Q: The target is an HPt domain-containing protein from Kwoniella: MSDTRDQKSLSTSPAKKVDDKPAASSSSAAAASEASETKQDPVVADVKKDDEKPELEEDVIDMETFQQIMDMDEEDEGEDEDGEKHAFSKGIVWGYFEQAEATFGDMEAAIVAEDLAKLSSLGHFLKGSSAALGIIKVQASCEKMQHYGNLRDEEAGVSLEAPEALKRIKDLLSACKKDYEVAKTWMENLYEEDN

The starting minibinder is: QRRRRSRRRRRRRRQKLRKAFIKFFEAVFQYDDSREDDGDPDGSKEEIIERVIDEFEDELSEFLDGDEAERIARKFRRFLLRR

The two are predicted to dock like this:
């Protein structure tokens, strides 16, 4: 009784075949058009958004904030015995990496436990350190997680049911980890190339 | 010979600094939590900052001399006050 639905698609499946039997796509789609499109779009490279950095122009780091961290190196002479520049701020940054990655693990465990109060706490915790280093997208995600864990959507000004909050936190953590990796890679390059 | 030992000491000191920075960020979290409980952020902001900084400086003093620990704590105090 419930299966009468799969129905006529059996007999009508041949209607899926267009009367156009040829594989003409190979001739008309001549790869030349694809190659010319990529070449014909240098304009994409022209419209750089602002005077942003070369990494796809995303606002990943608040440089005013991060520069304050890096300025601490200039006042810290006794730390650089290996000739390593920026050793003090590098220590702060690597401490943050260690903290953030542990916190992401705790967030995953809290999601499995459906522990929204813990997720709010973890979000609040990582928000502070991300803000301190100017890691804008991670900071923003942590703030949302803090509020979702309290069953609030502060942007919309509404309350959330627990299943919806948990679903949003799950998606949010996934996106947050990607944003974190972009920021981490940028910082790793900064300290390993500049020293 | 001293260069190799010196390199290991600097690495261990950096690791202790990272640990201290993590604890500092934990304290900053508690500071923010106190400010958000009522929406009245003013009450004891400076007292909380001084307590967080004093605890941070004490931890740094376990492996840095007092002058260096105080200098680092002053950097972070200025940072907190600017937030």
């Amino acid at each position: 009784m419930s299966d009468t639905r799969d129905q006529k698609s059996l007999s009508t499946s041949p209607a899926k075949k267009v009367d156009d039997k040829p594989a003409a796509s190979s001739s008309s789609a001549a790869a030349a058009s694809e190659a010319s499109e990529t070449k014909q779009d240098p304009v994409v490279a022209d419209v750089k958004k602002d005077d942003e950095k070369p990494e796809l122009e995303e606002d990943v780091i608040d440089m005013e904030t991060f520069q304050q961290i890096m300025d601490m190196d200039e006042e810290d002479e006794g730390e650089d015995e290996d000739g390593e520049k920026h050793a003090f701020s590098k220590g702060i940054v690597w401490g943050y990496f260690e903290q953030a990655e542990a916190t992401f693990g705790d967030m995953e465990a809290a999601i499995v436990a459906e522990d929204l109060a813990k997720l709010s706490s973890l979000g609040h915790f990582l928000k502070g350190s991300s803000a301190a280093l100017g890691i804008i997208k991670v900071q923003a995600s942590c703030e949302k997680m803090q509020h979702y864990g309290n069953l609030r959507d502060e942007e919309a000004g509404v309350s959330l049911e627990a299943p919806e909050a948990l679903k949003r936190i799950k998606d949010l953590l996934s996106a947050c980890k990607k944003d974190y990796e972009v920021a981490k890679t940028w910082m790793e390059n900064l300290y390993e190339e500049d020293n | 010979q001293r260069r190799r030992r010196s390199r290991r000491r600097r690495r261990r000191r950096r690791q202790k600094l990272r640990k201290a920075f993590i604890k500092f960020f934990e304290a900053v979290f508690q500071y923010d939590d106190s400010r958000e409980d009522d929406g009245d952020p003013d009450g004891s902001k400076e007292e909380i900052i001084e307590r967080v900084i004093d605890e941070f400086e004490d931890e740094l003093s376990e492996f840095l001399d007092g002058d260096e620990a105080e200098r680092i704590a002053r950097k972070f105090r200025r940072f907190l006050l600017r937030r």

A: All the structures and binding effects here come from computational prediction, not measurement.

Q: Does R14H/E68A/R82L compromise binding relative to the starting design?

A: Yes, it is predicted to, so the start remains the baseline. In the binder, Arg14 forms salt bridges with target Asp82 and Glu84, Arg82 grazes target Gln68, and Glu68 has no steady partner. Mostly uncharged histidine would probably lose those bridges, but the mutant cannot be placed reliably, and no swap can be singled out.

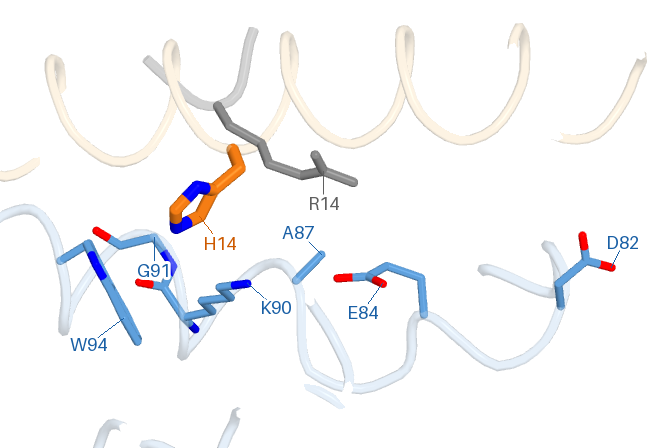
R14H, with the old side chain gray, the new one orange, and target residues including Asp82 and Glu84 blue. Here and below, any dashes link polar atoms that lie close in one sampled model; only those that persist from model to model count as bonds in the text.

Q: Is I22Q/R51E deleterious to binding?

A: No; it is predicted to be advantageous and becomes the baseline. In helix 1, binder Ile22 rests against target Gly95 and Glu98, whereas Gln22 only brushes them and Gln99. Position 51, in helix 2, makes no steady contact either way. The binder shifts, its Arg78 gaining a salt bridge to target Glu75 as its Arg14 loses the one to Glu84. Glutamine may suit this polar patch better, though either swap could be responsible.

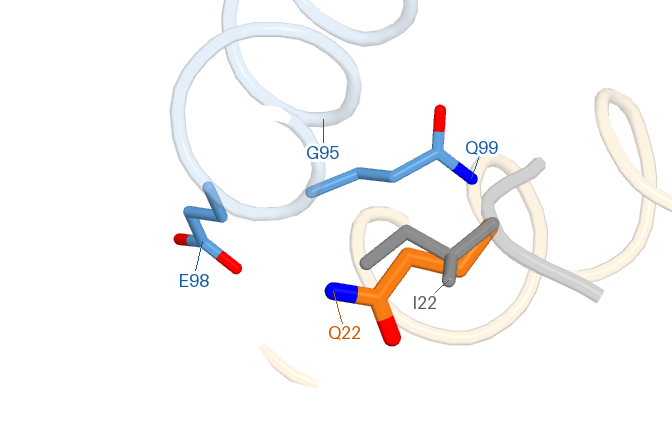
I22Q beside target Gly95, Glu98 and Gln99.

Q: Does F24I/R74H leave binding better or worse than the baseline?

A: Far worse, by prediction. Binder Phe24 lightly touches target Ile92, which the smaller isoleucine does not reach. Position 74, in helix 3, has no steady partner before or after. The binder moves, and its Phe29 comes away from target His124. Phe24 may help seat helix 1, but its effect is not isolated.

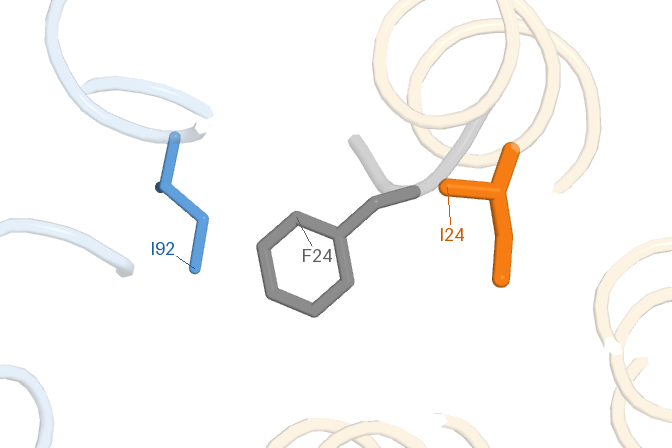
F24I beside target Ile92.

Q: How does the F25R/K75M/F76Y mutant bind compared with the baseline?

A: It is expected to bind far more weakly. Binder Phe25 nestles among target Ile92, Tyr96, Gln99, Ser129 and Leu133. Binder Lys75 hydrogen-bonds to the backbone of target Met72, and binder Phe76 lies against target Met72, Phe88 and Ile92. No dependable arrangement emerges for the mutant. Plausibly, it is costly to bring a charge and a hydroxyl to a largely hydrophobic surface while removing lysine's hydrogen bond.

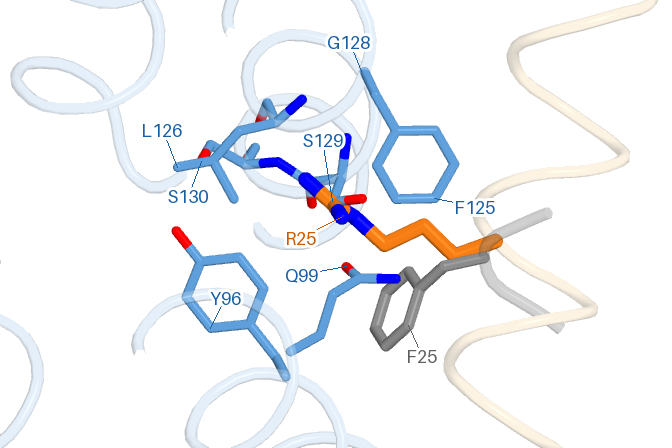
F25R laid onto the earlier design's pose, near target Tyr96, Gln99, Phe125 and Ser129.

Q: Is Q22F/V28M/R74A predicted to strengthen or weaken binding?

A: To weaken it. Binder Phe22 gains packing against target Gln99 and Phe125, but Met28 loses valine's light touch on target Ala132, and position 74 still has no partner. Binder Phe25 slides from target Tyr96, Gln99 and Ser129 toward Ala132, so the new aromatic contact may not repay the rearrangement.

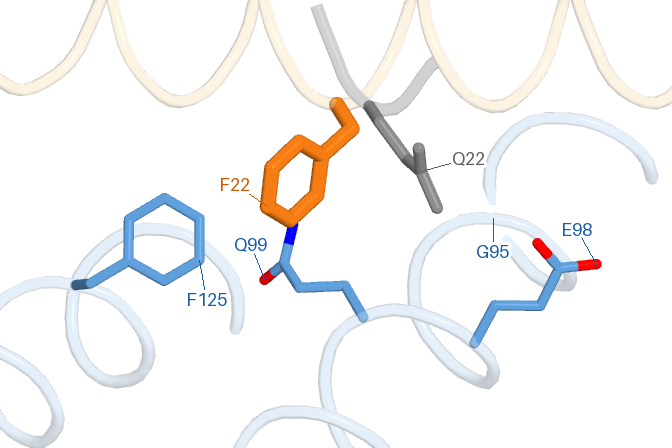
Q22F among target Gly95, Glu98, Gln99 and Phe125.

Q: Which direction does affinity move with R18A/K75L/F79V?

A: Sharply downward, in the prediction. Binder Arg18 pairs with target Glu98, Lys75 bonds to the target's Met72 backbone, and Phe79 contacts target Gln68, Ile69, Met72 and Ala132. Alanine and leucine side chains cannot make those polar links, and valine has much less reach than phenylalanine. Any of these could matter, since the mutant's placement is uncertain.

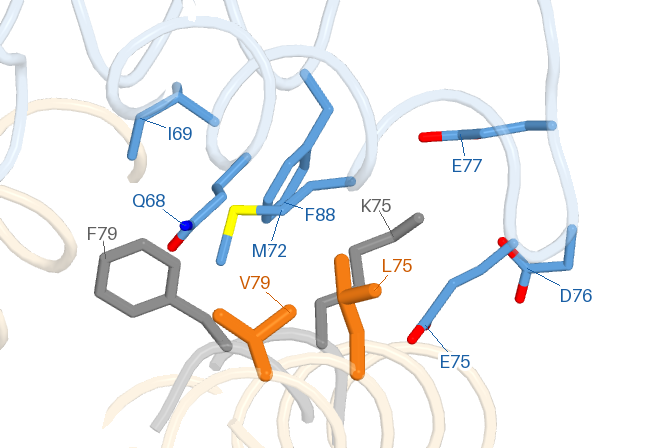
K75L/F79V laid onto the earlier design's pose, near target Gln68, Ile69, Met72 and Phe88.

Q: Does F21Y compromise binding?

A: No, it is a predicted improvement, and it joins I22Q/R51E in the baseline. In helix 1, both rings sit against target Phe88, Gly91 and Ile92. Tyrosine keeps the aromatic packing and adds a hydroxyl, and the binder shifts, but the contacts do not explain the gain.

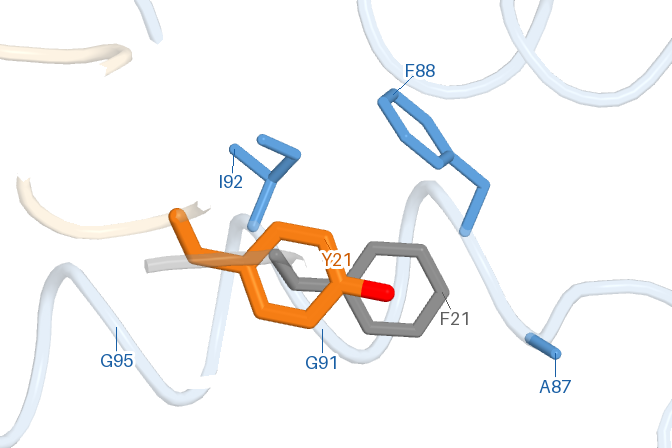
F21Y beside target Phe88, Gly91 and Ile92.

Q: Is D65P deleterious to binding?

A: Yes, it is predicted to be severely so. Neither residue at this loop position holds onto the target. Proline restricts the backbone and may alter how the helices sit: binder Phe24 leaves target Ile92 and Phe25 leaves target Tyr96 and Gln99, while contacts form around target His124 and Phe125.

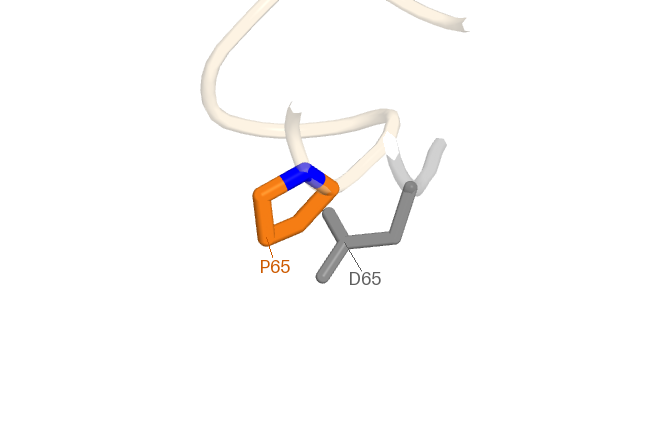
D65P, with no target residue close enough to draw.

Q: Tell me whether P41Y/R83Q leaves binding better or worse.

A: Much worse, as modelled. Loop position 41 has no steady partner either way, and Gln83, at the binder's tip, loses arginine's faint contact with target Ala132. The binder resettles, separating its Tyr21 from target Phe88. Losing proline might loosen the loop, but the two swaps are not separated here.

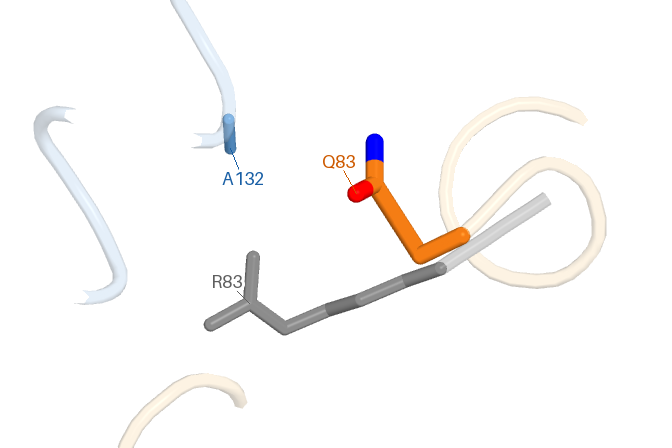
R83Q near target Ala132, with the old binder laid onto the new pose.

Q: Describe how Q30E/E36N/E68Q binds compared with the baseline.

A: It is predicted to bind more weakly. These binder positions, in helix 1, a loop and helix 3, make no lasting target contact before or after. The binder shifts and its Phe25 loses target Gln99, but the cause is unclear.

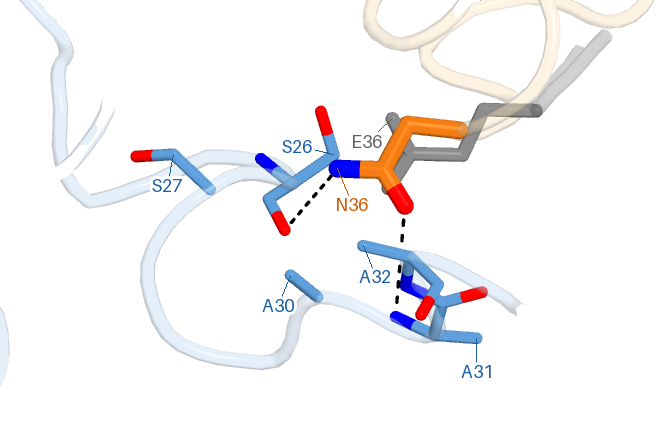
E36N near target Ser26, Ser27 and Ala30, with the old binder laid onto the new pose.

Q: Is G43I/R82L/R83Q predicted to strengthen or weaken binding?

A: To strengthen it, so all three swaps enter the baseline. Binder Leu82 trades arginine's salt bridge with target Asp71 for packing against Gln68 and Met72. Binder Gln83 settles on target Ala132, while loop position 43 remains without a partner. Binder Lys19 gains a bridge to target Glu98, although Phe25 leaves target Ile92 and Tyr96. Leucine plausibly suits the nonpolar methionine, but R82L and R83Q each appear in an earlier losing mutant, so the credit belongs to the combination.

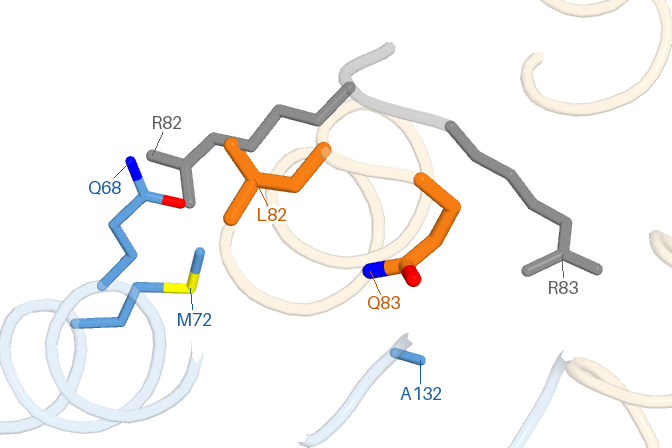
R82L/R83Q near target Gln68, Met72 and Ala132, with the old binder laid onto the new pose.

Q: Which way does affinity move with E36N/D65P/E68Q?

A: Predicted affinity falls steeply. None of the replaced residues steadily touches the target, and the mutant has no trustworthy bound position. D65P is damaging alone on an earlier baseline, so it is a likely contributor.

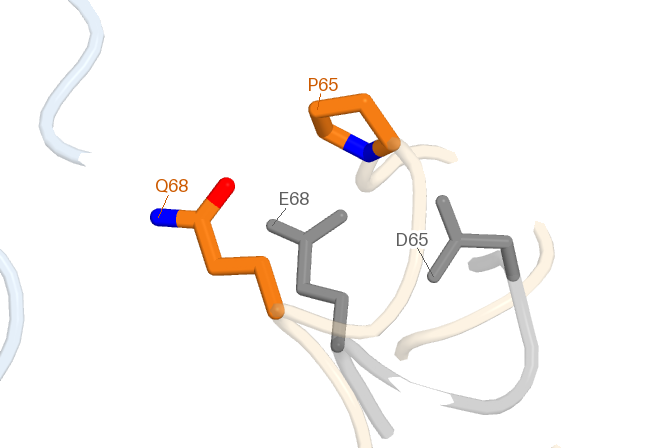
D65P/E68Q, with no target residue near enough to show.

Q: Does R14A/D37E compromise binding relative to the baseline?

A: Yes, heavily, according to the prediction. In this baseline, binder Arg14 forms a salt bridge with target Glu84, which alanine cannot keep. Loop position 37 retains its charge and still has no partner. The binder moves, also breaking its Lys19 bridge to target Glu98. Lost charge pairing is a reasonable explanation, though D37E may contribute.

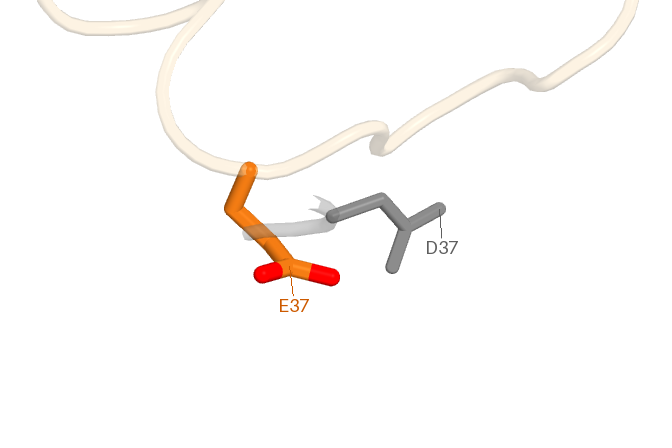
D37E, with no target residue within drawing range.

Q: Is R12E/E36N/D67G deleterious?

A: Yes, the computed loss is large. None of these positions engages the target before or after, yet binder Gln22 and Glu26 lose their respective hydrogen bonds to target Glu98 and Gln99. Reversing a charge in helix 1 or putting flexible glycine in helix 3 might act indirectly, as might the loop swap.

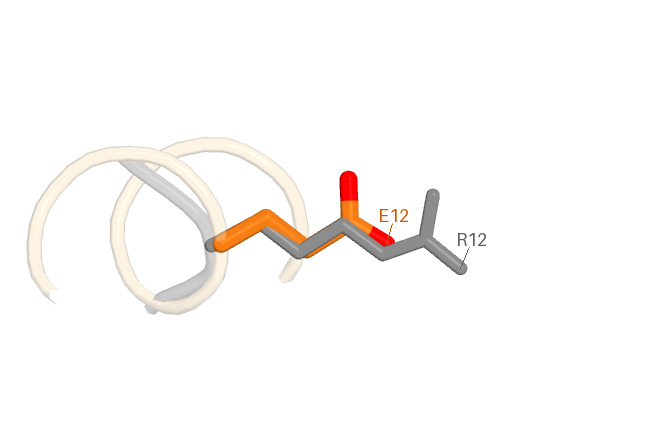
R12E, with the old binder laid onto the new pose and no target residue close enough to draw.

Q: Does R12E/F56L/E68Q leave binding better or worse?

A: Predicted binding is far worse. Binder positions 12 and 56 stay off the target, while Gln68 newly grazes target Glu79 and Asp80. Binder Lys19 loses its bridge to target Glu98, and Arg18 approaches the like-charged target Lys90. That repulsion could hurt, as could shrinking Phe56 if it supports the fold from helix 2.

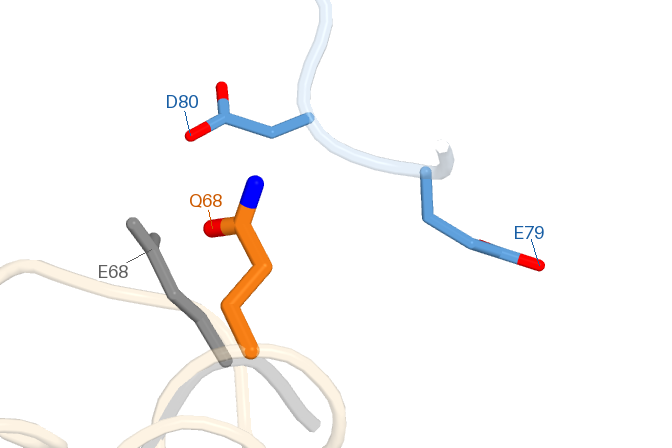
E68Q beside target Glu79 and Asp80.

Q: How does E36N/E68Q/R78K compare with the baseline?

A: It binds far more weakly in the model. Binder Lys78 keeps arginine's packing against target Met72 and its bridge to Glu75, and positions 36 and 68 remain without partners. The binder nevertheless shifts, parting its Lys19 from target Glu98 and its Tyr21 from target Phe88. The preserved contacts at 78 suggest the cause lies elsewhere.

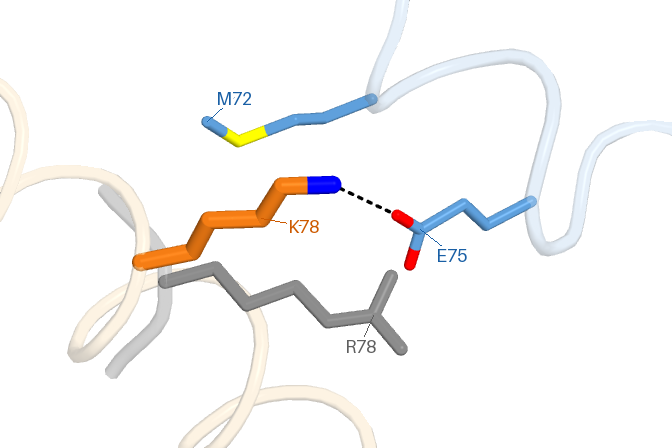
R78K beside target Met72 and Glu75.

Q: Is R78K alone predicted to strengthen or weaken binding?

A: Neither; predicted binding stays about the same, and the baseline keeps Arg78. Either side chain lies against target Met72 and pairs with Glu75, so a long, positively charged residue seems sufficient. A new bridge from binder Arg74 to target Asp76 brings no clear benefit.

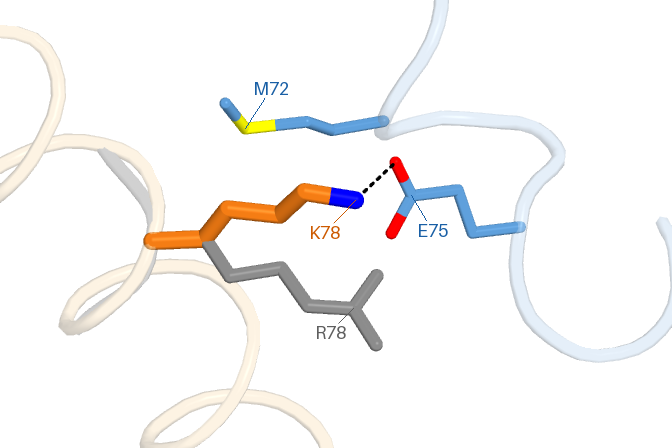
R78K with target Met72 and Glu75.

Q: Which direction does affinity move with E36N alone?

A: Far downward, by prediction, so the baseline stands. Binder Glu36 has no steady partner, whereas Asn36 hydrogen-bonds to target His124. But the binder shifts, and its Arg18, Lys19 and Tyr21 lose target Gly91, Glu98 and Phe88, respectively. The new bond apparently cannot offset those losses. E36N may therefore also contribute to the setbacks of the other mutants carrying it.

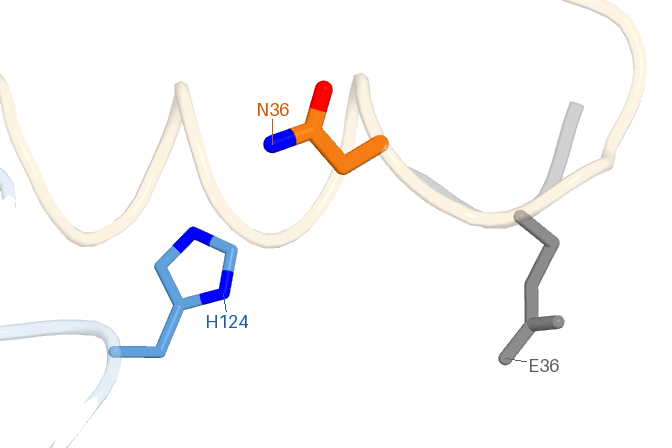
E36N near target His124, with the old binder laid onto the new pose.

Q: Which design is best overall?

A: The one carrying F21Y/I22Q/G43I/R51E/R82L/R83Q. It is predicted to bind far better than the start, with a confidently modelled interface.

Its sequence is: QRRRRSRRRRRRRRQKLRKAYQKFFEAVFQYDDSREDDGDPDISKEEIIEEVIDEFEDELSEFLDGDEAERIARKFRRFLLLQ

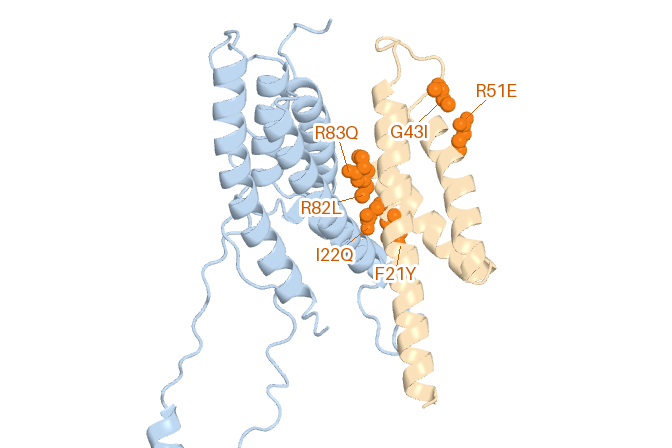
The final complex, with the target pale blue, the binder pale orange and side chains that differ from the start as orange spheres.

Q: What does this target want from a binder?

A: The predictions favor an aromatic face spread over helices 1 and 3. Binder Tyr21, the only swap to help in isolation, covers target Phe88, Gly91 and Ile92. Binder Phe25 and Phe29 gather around target Phe125, Phe76 meets target Ile92, and Phe79 fills the hydrophobic patch around target Ile69, Met72, Phe88 and Leu133. At the binder's end, Leu82 and Gln83 extend the packing to target Gln68, Met72 and Ala132.

Around that face, they favor positive side chains opposite the target's acidic ones: binder Arg14 with Glu84, Lys19 with Glu98, Arg71 and Lys75 with Asp76, and arginine or lysine at 78 with Glu75. Polar Gln22 and Glu26 on the binder add hydrogen bonds to target Glu98 and Gln99.

They disfavor combinations that shrink the aromatic residues, put charge among them or strip away those salt bridges. They also disfavor Pro65 and Asn36 in the binder's loops, each harmful alone, so a residue that makes no target contact is not necessarily free to change.